User: The target is ribonuclease HII from a Candidatus Hydrothermarchaeota archaeon.

Target sequence: MILGIDEAGRGSAIGDLVIAGLCCKEKDFQKLKNLGVKDSKLLSPNKREELYNILIENFETKVVKLSPQEIDFALGKKISLNLLELKKFVEIINYFSPKIAYIDCVDVNPRNFKKNLEKHASQTCKLVVEHKADEKFPIVSAASIIAKVERDKTMKKLAKMYREYGELGSGYPSDPKTLKFIETWVRKNEALPYFARKNWKTFTKIKNRKLDDFNFL

Starting minibinder: MDYKAFLKDEEFLDKLSKFQNSEGDEEAAQKNAQEVAKFILEKTGGKVSLADIKEVAEDELGLPVDQLDYLLYLLEEGPSSTFAEFKASQ

This is the structural model for those sequences.
Amino acid sequence: MILGIDEAGRGSAIGDLVIAGLCCKEKDFQKLKNLGVKDSKLLSPNKREELYNILIENFETKVVKLSPQEIDFALGKKISLNLLELKKFVEIINYFSPKIAYIDCVDVNPRNFKKNLEKHASQTCKLVVEHKADEKFPIVSAASIIAKVERDKTMKKLAKMYREYGELGSGYPSDPKTLKFIETWVRKNEALPYFARKNWKTFTKIKNRKLDDFNFL
Amino acid sequence: MDYKAFLKDEEFLDKLSKFQNSEGDEEAAQKNAQEVAKFILEKTGGKVSLADIKEVAEDELGLPVDQLDYLLYLLEEGPSSTFAEFKASQ
Repeated sequence: MILGIDEAGRGSAIGDLVIAGLCCKEKDFQKLKNLGVKDSKLLSPNKREELYNILIENFETKVVKLSPQEIDFALGKKISLNLLELKKFVEIINYFSPKIAYIDCVDVNPRNFKKNLEKHASQTCKLVVEHKADEKFPIVSAASIIAKVERDKTMKKLAKMYREYGELGSGYPSDPKTLKFIETWVRKNEALPYFARKNWKTFTKIKNRKLDDFNFL
Repeated sequence: MDYKAFLKDEEFLDKLSKFQNSEGDEEAAQKNAQEVAKFILEKTGGKVSLADIKEVAEDELGLPVDQLDYLLYLLEEGPSSTFAEFKASQ
């Protein structure tokens, strides 16, 4: 059994961080490669969702999520996002018990991440831990599609549910639509949304602007 | 300057990893960011391109630029600058 793991939404200011694993037998690896998952970044949203559906129907998959509240709680306890994600990566590895796992590295030092995975995994397997593994290994590219589509589903749901606040955007701090959405929310509700990662630096300025509005009459 | 070369330097990666793993611990994050900045300034002879550092960090490591704000500040203002001084400059 061969496993690929990737995540989506690590840098987002809002919504879940999604980690996905896809597992297949070695004999099915060529079928996976033939799906064209490696070029998924260039695909239309519809084509990516089509590949997602094929992947979940034909391969064993597991998805785990970290809510903004879980992330906030961990950071408040001085538990890094890398360690929090590490625990989820270990959960997926142990669930499948693969012979080889290909892993997109979330730590800037792949040796550190690999060492920590080895310490916490209950089963010995060969670990291939690399930066940009989703560009190097089709099985990680496939896991990336699953993580991205799962995250996109959660974002679409929020966007539809709260469209009165404007366009939600990508959820990333660099997205002006996302910043405007959150500013509108805070102005109307006098609090950050429950789906915001409250420890992100993004929100320091929004909180301070709100306080200034009350103090200057 | 080829900042991609730092990604092969084990001492640099260890320091950068300590900084990345200091989220939620302001005192540790300050200390670890200062160590990364000192390393970069020493190896470059103080000749840094912030634009190139941002590009390499984002493209090669997937580090968002907003997580690098304090590190970039240290590279400009000095590696001993405190997080309190950084926040005051905002």

Advisor: All structures here are computed, and every verdict on binding comes from a prediction of the interface, not a measurement.

User: The first step changes Ser17 to Glu in the binder's second helix. What happens?

Advisor: The modelled interface deteriorates sharply. Ser17 hydrogen-bonds to target Asp107 and Asn112, whereas the Glu variant has no reliable placement on the target. A longer, negative side chain probably crowds the site and repels Asp107. The starting design remains the parent sequence.

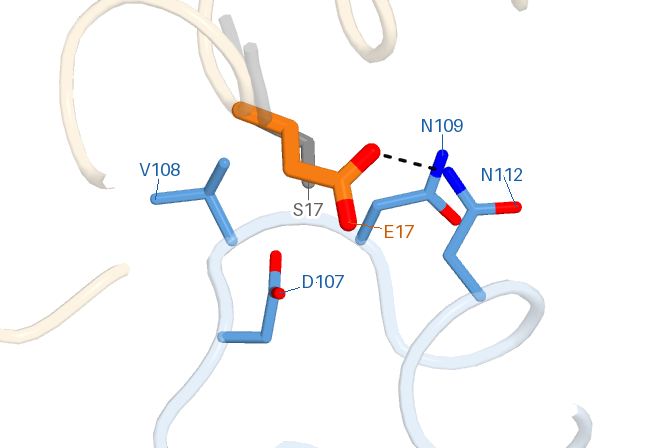
Ser17 to Glu near target Asp107 and Asn112, with the old side chain gray, the new one orange and target residues blue. Throughout, dashed lines are the polar contacts of just the one model drawn; the text counts only contacts that most of the models share.

User: What about Leu13 to His, one turn earlier?

Advisor: This also causes a large deterioration, so Leu stays. It rests against target Asn109, and with His the binding mode becomes uncertain. A rigid ring may fit this spot less well than a branched aliphatic side chain.

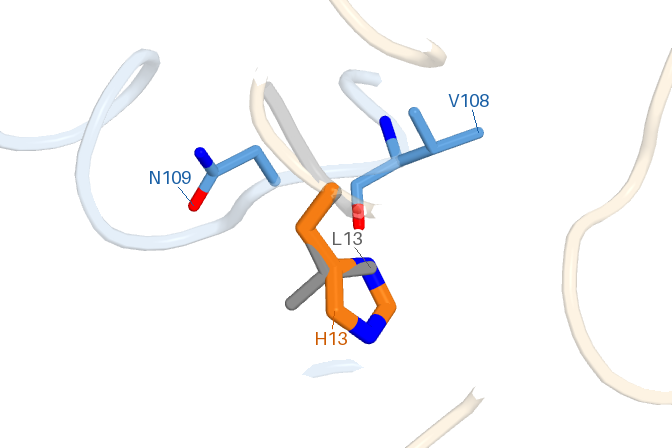
Leu13 to His, overlaid on the parent's pose, beside target Val108 and Asn109.

User: And Gln20 to Phe, in the same helix?

Advisor: The modelled interface gets much worse, and the substitution is dropped. Gln20 hydrogen-bonds to target Asn82 and the backbone of Val106 and Val108, while packing against Asn82, Asp107 and Val108. Phe's ring cannot supply those bonds, which may be why no dependable pose emerges.

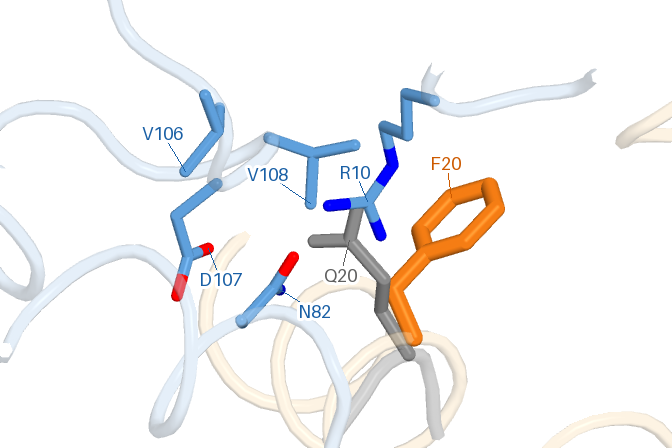
Gln20 to Phe among target Asn82, Val106, Asp107 and Val108.

User: How does Glu23 to Thr fare, in the following loop?

Advisor: The modelled interface deteriorates. Glu23 hydrogen-bonds to the backbone of target Leu81, while Thr leans on target Leu75 instead. The shorter side chain seems to trade a useful polar anchor for less valuable packing, so Glu is retained.

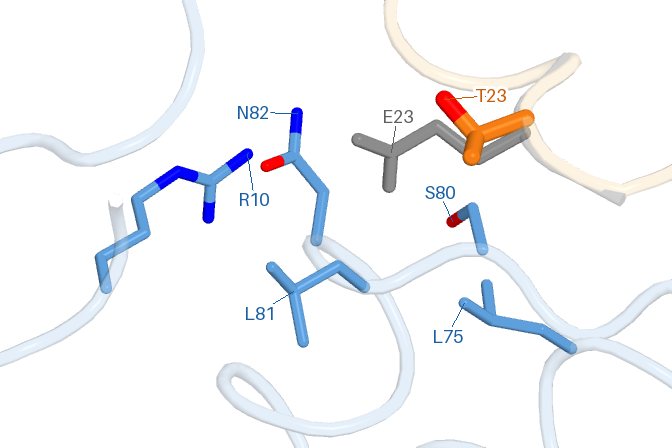
Glu23 to Thr near target Leu75 and Leu81.

User: In the fourth helix, what does Glu60 to Asn do?

Advisor: It weakens the modelled interface and is discarded. Glu60 forms a salt bridge with target Lys132, but the shorter, neutral Asn only grazes target His131. New packing between binder Asp66 and target Lys201 apparently cannot replace the charge pair.

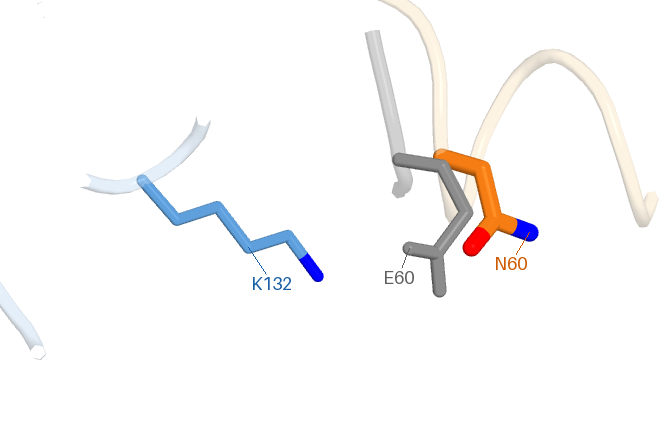
Glu60 to Asn beside target Lys132.

User: And its neighbor, Leu61 to Arg?

Advisor: The modelled interface deteriorates, so Leu remains. It packs against target Val108 and His131, whereas Arg forms a salt bridge with target Asp104 and lies against Cys105 and Val106. Binder Asp66 gains contact with target Lys201, but binder Leu63 leaves Val108 and binder Asp59 loses its backbone hydrogen bond to target Lys132. Nonpolar cover over Val108 seems worth more than the new salt bridge.

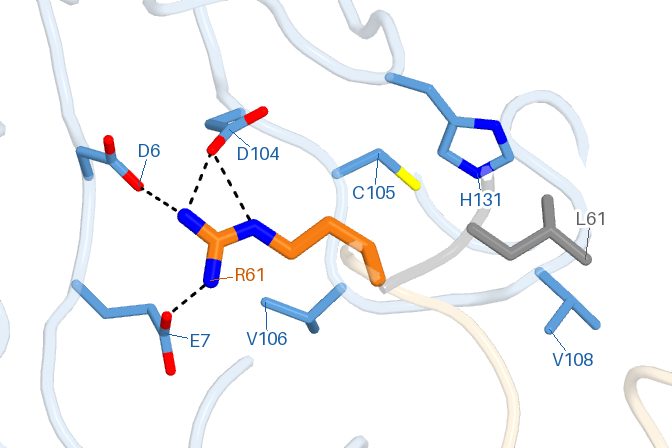
Leu61 to Arg near target Asp104, Val106, Val108 and His131.

User: What comes of Glu58 to Gly, also in that helix?

Advisor: The modelled interface improves, and Gly58 enters the parent sequence. Neither residue touches the target consistently. Binder Gln20 stops packing against target Asn82, and binder Asp59 loses its backbone bond to target Lys132, so the contacts do not explain the gain.

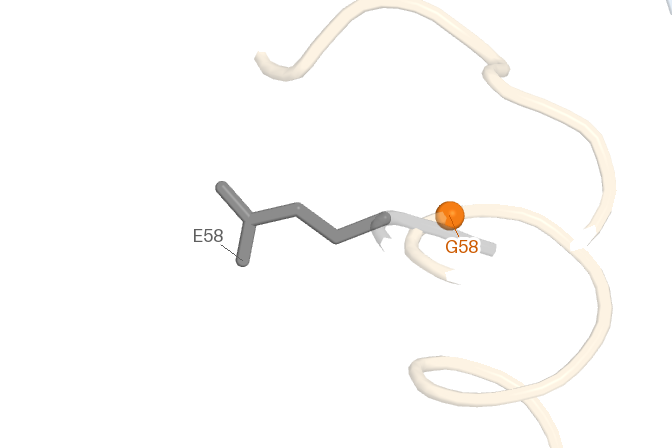
Glu58 to Gly, with no target residue close enough to draw.

User: What about Glu35 to Ala, in the third helix?

Advisor: The modelled interface is essentially unchanged, and the parent sequence stands. Neither Glu nor Ala has a steady target contact. A salt bridge appears between binder Asp69 and target Lys205, without evident benefit.

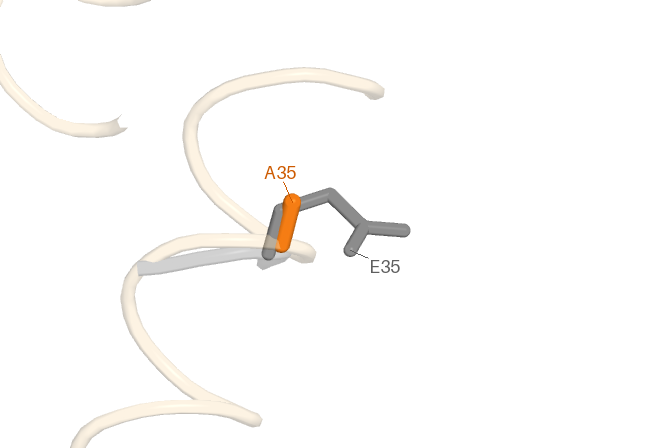
Glu35 to Ala, with no target residue nearby.

User: Further along that helix, how does Glu42 to Lys do?

Advisor: It improves the modelled interface, so Lys42 joins Gly58 in the parent sequence. The position makes no lasting target contact with either charge. Relative to the previous parent, binder Asp14 gains a hydrogen bond to target Asn109, which may contribute, though any link is indirect.

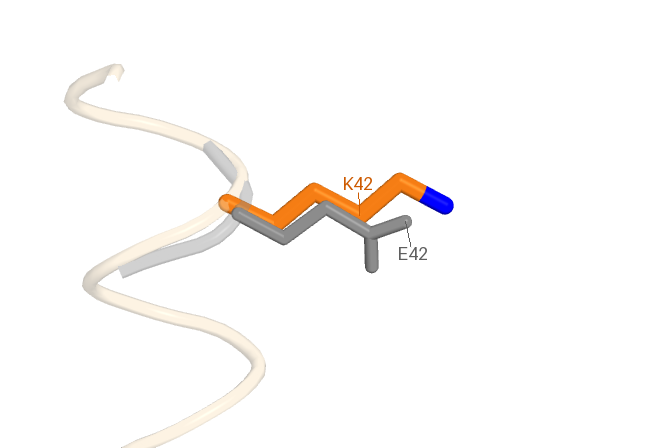
Glu42 to Lys, with no target residue in view.

User: And Phe39 to Tyr, between those positions?

Advisor: The modelled interface holds about level, and Phe stays. Neither ring engages the target steadily, so the added hydroxyl appears to have little to offer.

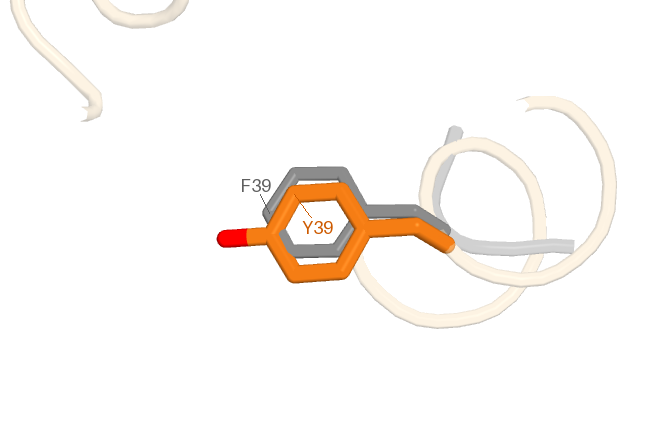
Phe39 to Tyr, without nearby target residues.

User: What follows from Ala33 to Gly, in the same helix?

Advisor: The modelled interface deteriorates, and Ala is kept. Neither residue has a stable target contact, and binder Glu23 even gains a salt bridge with target Arg10. The contacts leave the loss unexplained, although Gly may loosen this helix.

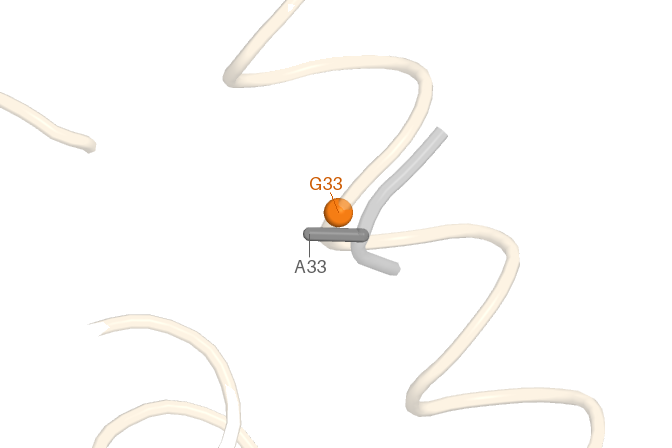
Ala33 to Gly, with no target residue within drawing range.

User: Back in the fourth helix, what about Leu61 to Lys?

Advisor: The modelled interface deteriorates severely, and Leu stays. Lys gives up Leu's packing on target Val108 and His131, forming salt bridges with target Asp6, Glu7 and Asp104 and touching Val106. The binder shifts, its Gln20 gains packing on Val108, and its Glu60 loses the bridge to target Lys132. As with Arg, the acidic pocket seems to draw a positive side chain away from a better nonpolar seat.

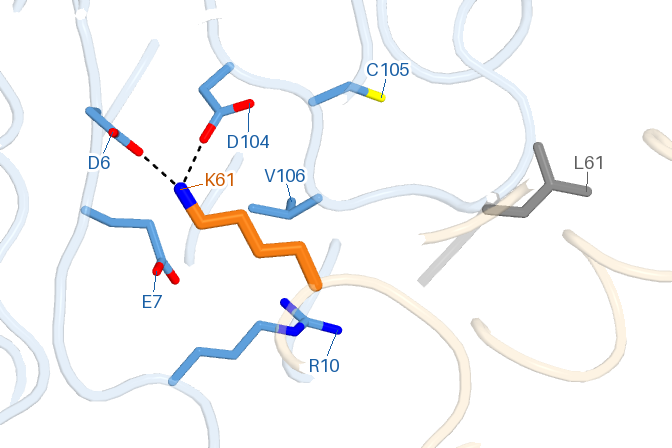
Leu61 to Lys, with the parent overlaid on the variant's pose, near target Asp6, Glu7 and Asp104.

User: How does Asn21 to Arg turn out, in the second helix?

Advisor: The modelled interface suffers badly, so Asn remains. It hydrogen-bonds to target Ser80, Asn82 and Asp107. Arg still packs against Ser80 and Asn82 but makes none of those bonds, suggesting that the site needs a compact amide at just the right distance.

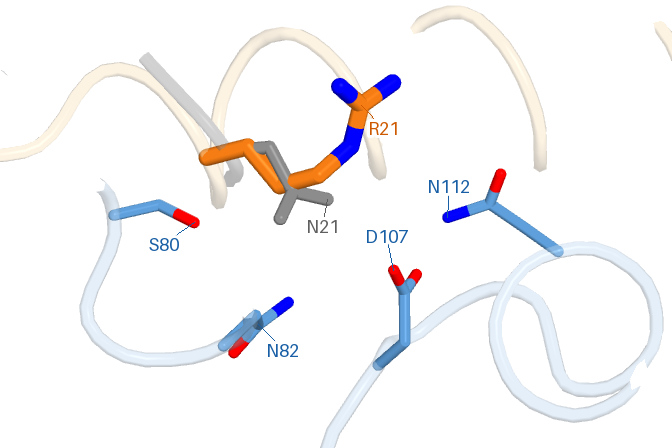
Asn21 to Arg beside target Ser80, Asn82 and Asp107.

User: And Leu13 to Phe?

Advisor: There is a steep deterioration in the modelled interface, and Leu is retained. Both side chains pack against target Asn109, so the contacts alone give no reason. Taken with His, the result suggests that this position accommodates rings poorly, whether polar or not.

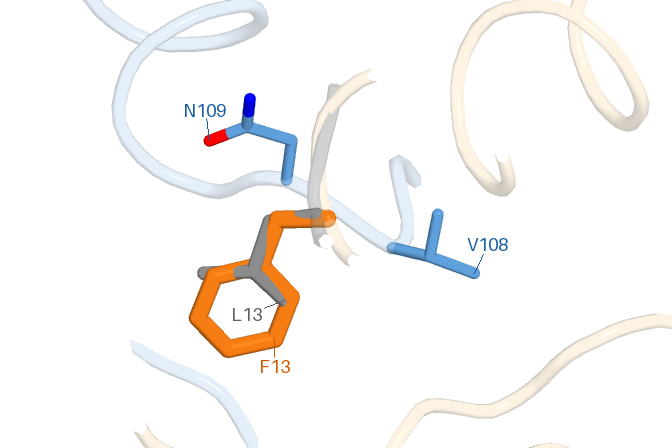
Leu13 to Phe beside target Val108 and Asn109.

User: In the fifth helix, what does Asp66 to Ile do?

Advisor: The modelled interface deteriorates, and Asp stays. It has no steady target contact in the parent sequence, while Ile brushes Phe216 and Leu217 at the target's C-terminus. The pose moves, and binder Phe19, Gly24 and Ala29 engage Leu217. Meanwhile, binder Asp14, Asn21 and Leu63 lose their links to target Asn109, Ser80 and Val108, respectively. Contact with the tail appears to come at the main site's expense.

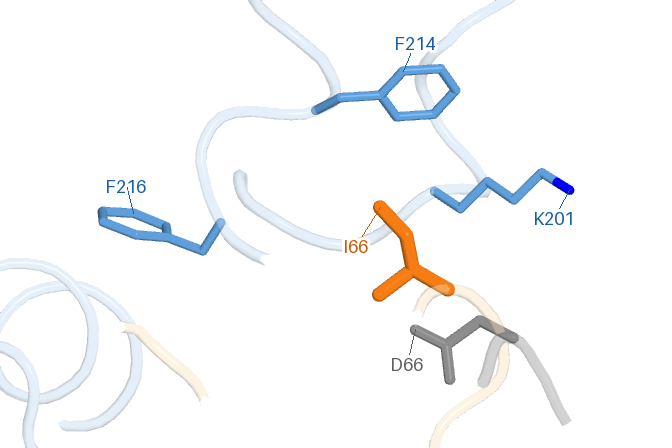
Asp66 to Ile near target Lys201, Phe214 and Phe216.

User: What about Ser81 to Thr, in a binder loop?

Advisor: The modelled interface improves, and Thr81 is carried into the parent sequence alongside Lys42 and Gly58. Neither Ser nor Thr contacts the target consistently, so the cause is unclear.

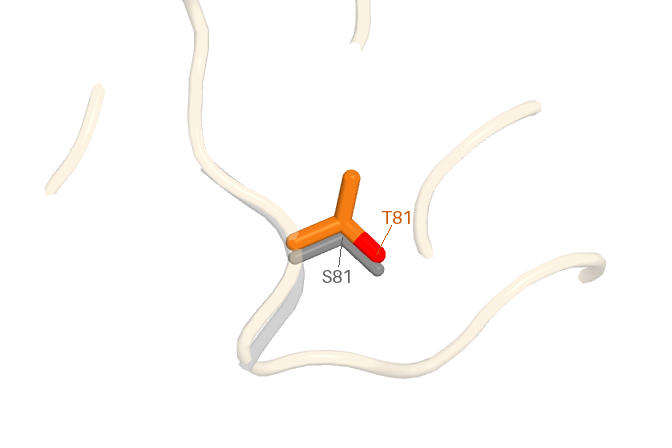
Ser81 to Thr, with no target residue close by.

User: What does Glu35 to Ala do in this parent sequence?

Advisor: Once more the modelled interface barely changes, so Glu remains. Neither side chain makes a steady target contact, consistent with a position that tolerates either.

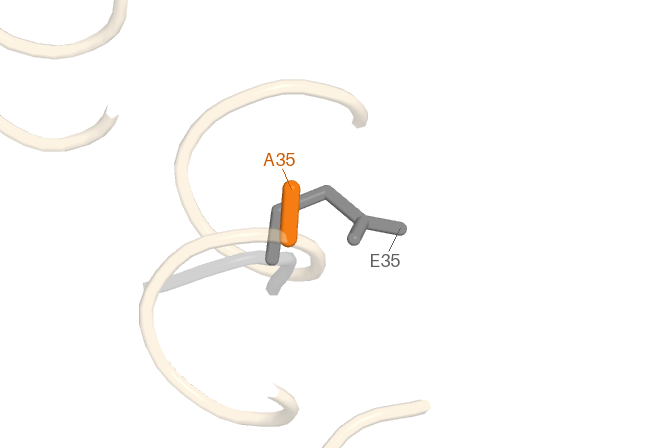
Glu35 to Ala, with no target residue near enough to show.

User: Which design is best overall?

Advisor: The one combining Glu42 to Lys, Glu58 to Gly and Ser81 to Thr. Its interface is confidently predicted and far better in the model than the starting one.

Its sequence: MDYKAFLKDEEFLDKLSKFQNSEGDEEAAQKNAQEVAKFILKKTGGKVSLADIKEVAGDELGLPVDQLDYLLYLLEEGPSTTFAEFKASQ

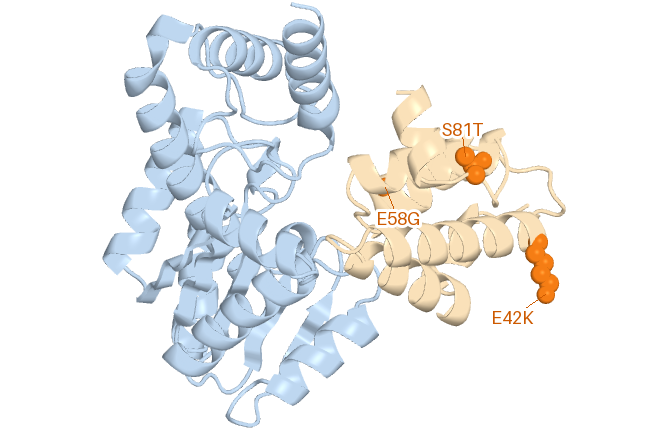
The whole final complex, with the target pale blue, the binder pale orange and side chains that differ from the start as orange spheres.

User: What does this target want from a binder?

Advisor: The predictions favor a helix laid against target residues 106 to 112 and 80 to 82. The binder needs small, polar Ser17 for target Asp107 and Asn112, and the amides of Gln20 and Asn21 for the hydrogen bonds around target Asn82. Aliphatic Leu13 suits target Asn109, while binder Leu16, Leu61 and Leu63 cover target Val108. Around these, binder Glu10, Glu23 and Glu60 pair with target Arg111, Arg10 and Lys132, respectively, though Glu10 and the leucines at 16 and 63 are untested by substitution.

On the binder, the predictions disfavor rings at 13 and 20, long charged side chains at 17 and 21, positive charge at 61, shorter neutral residues at 23 and 60, Gly at 33 and Ile at 66. They favor preserving the central contacts and exploring positions without steady target contact, where all the gains arise.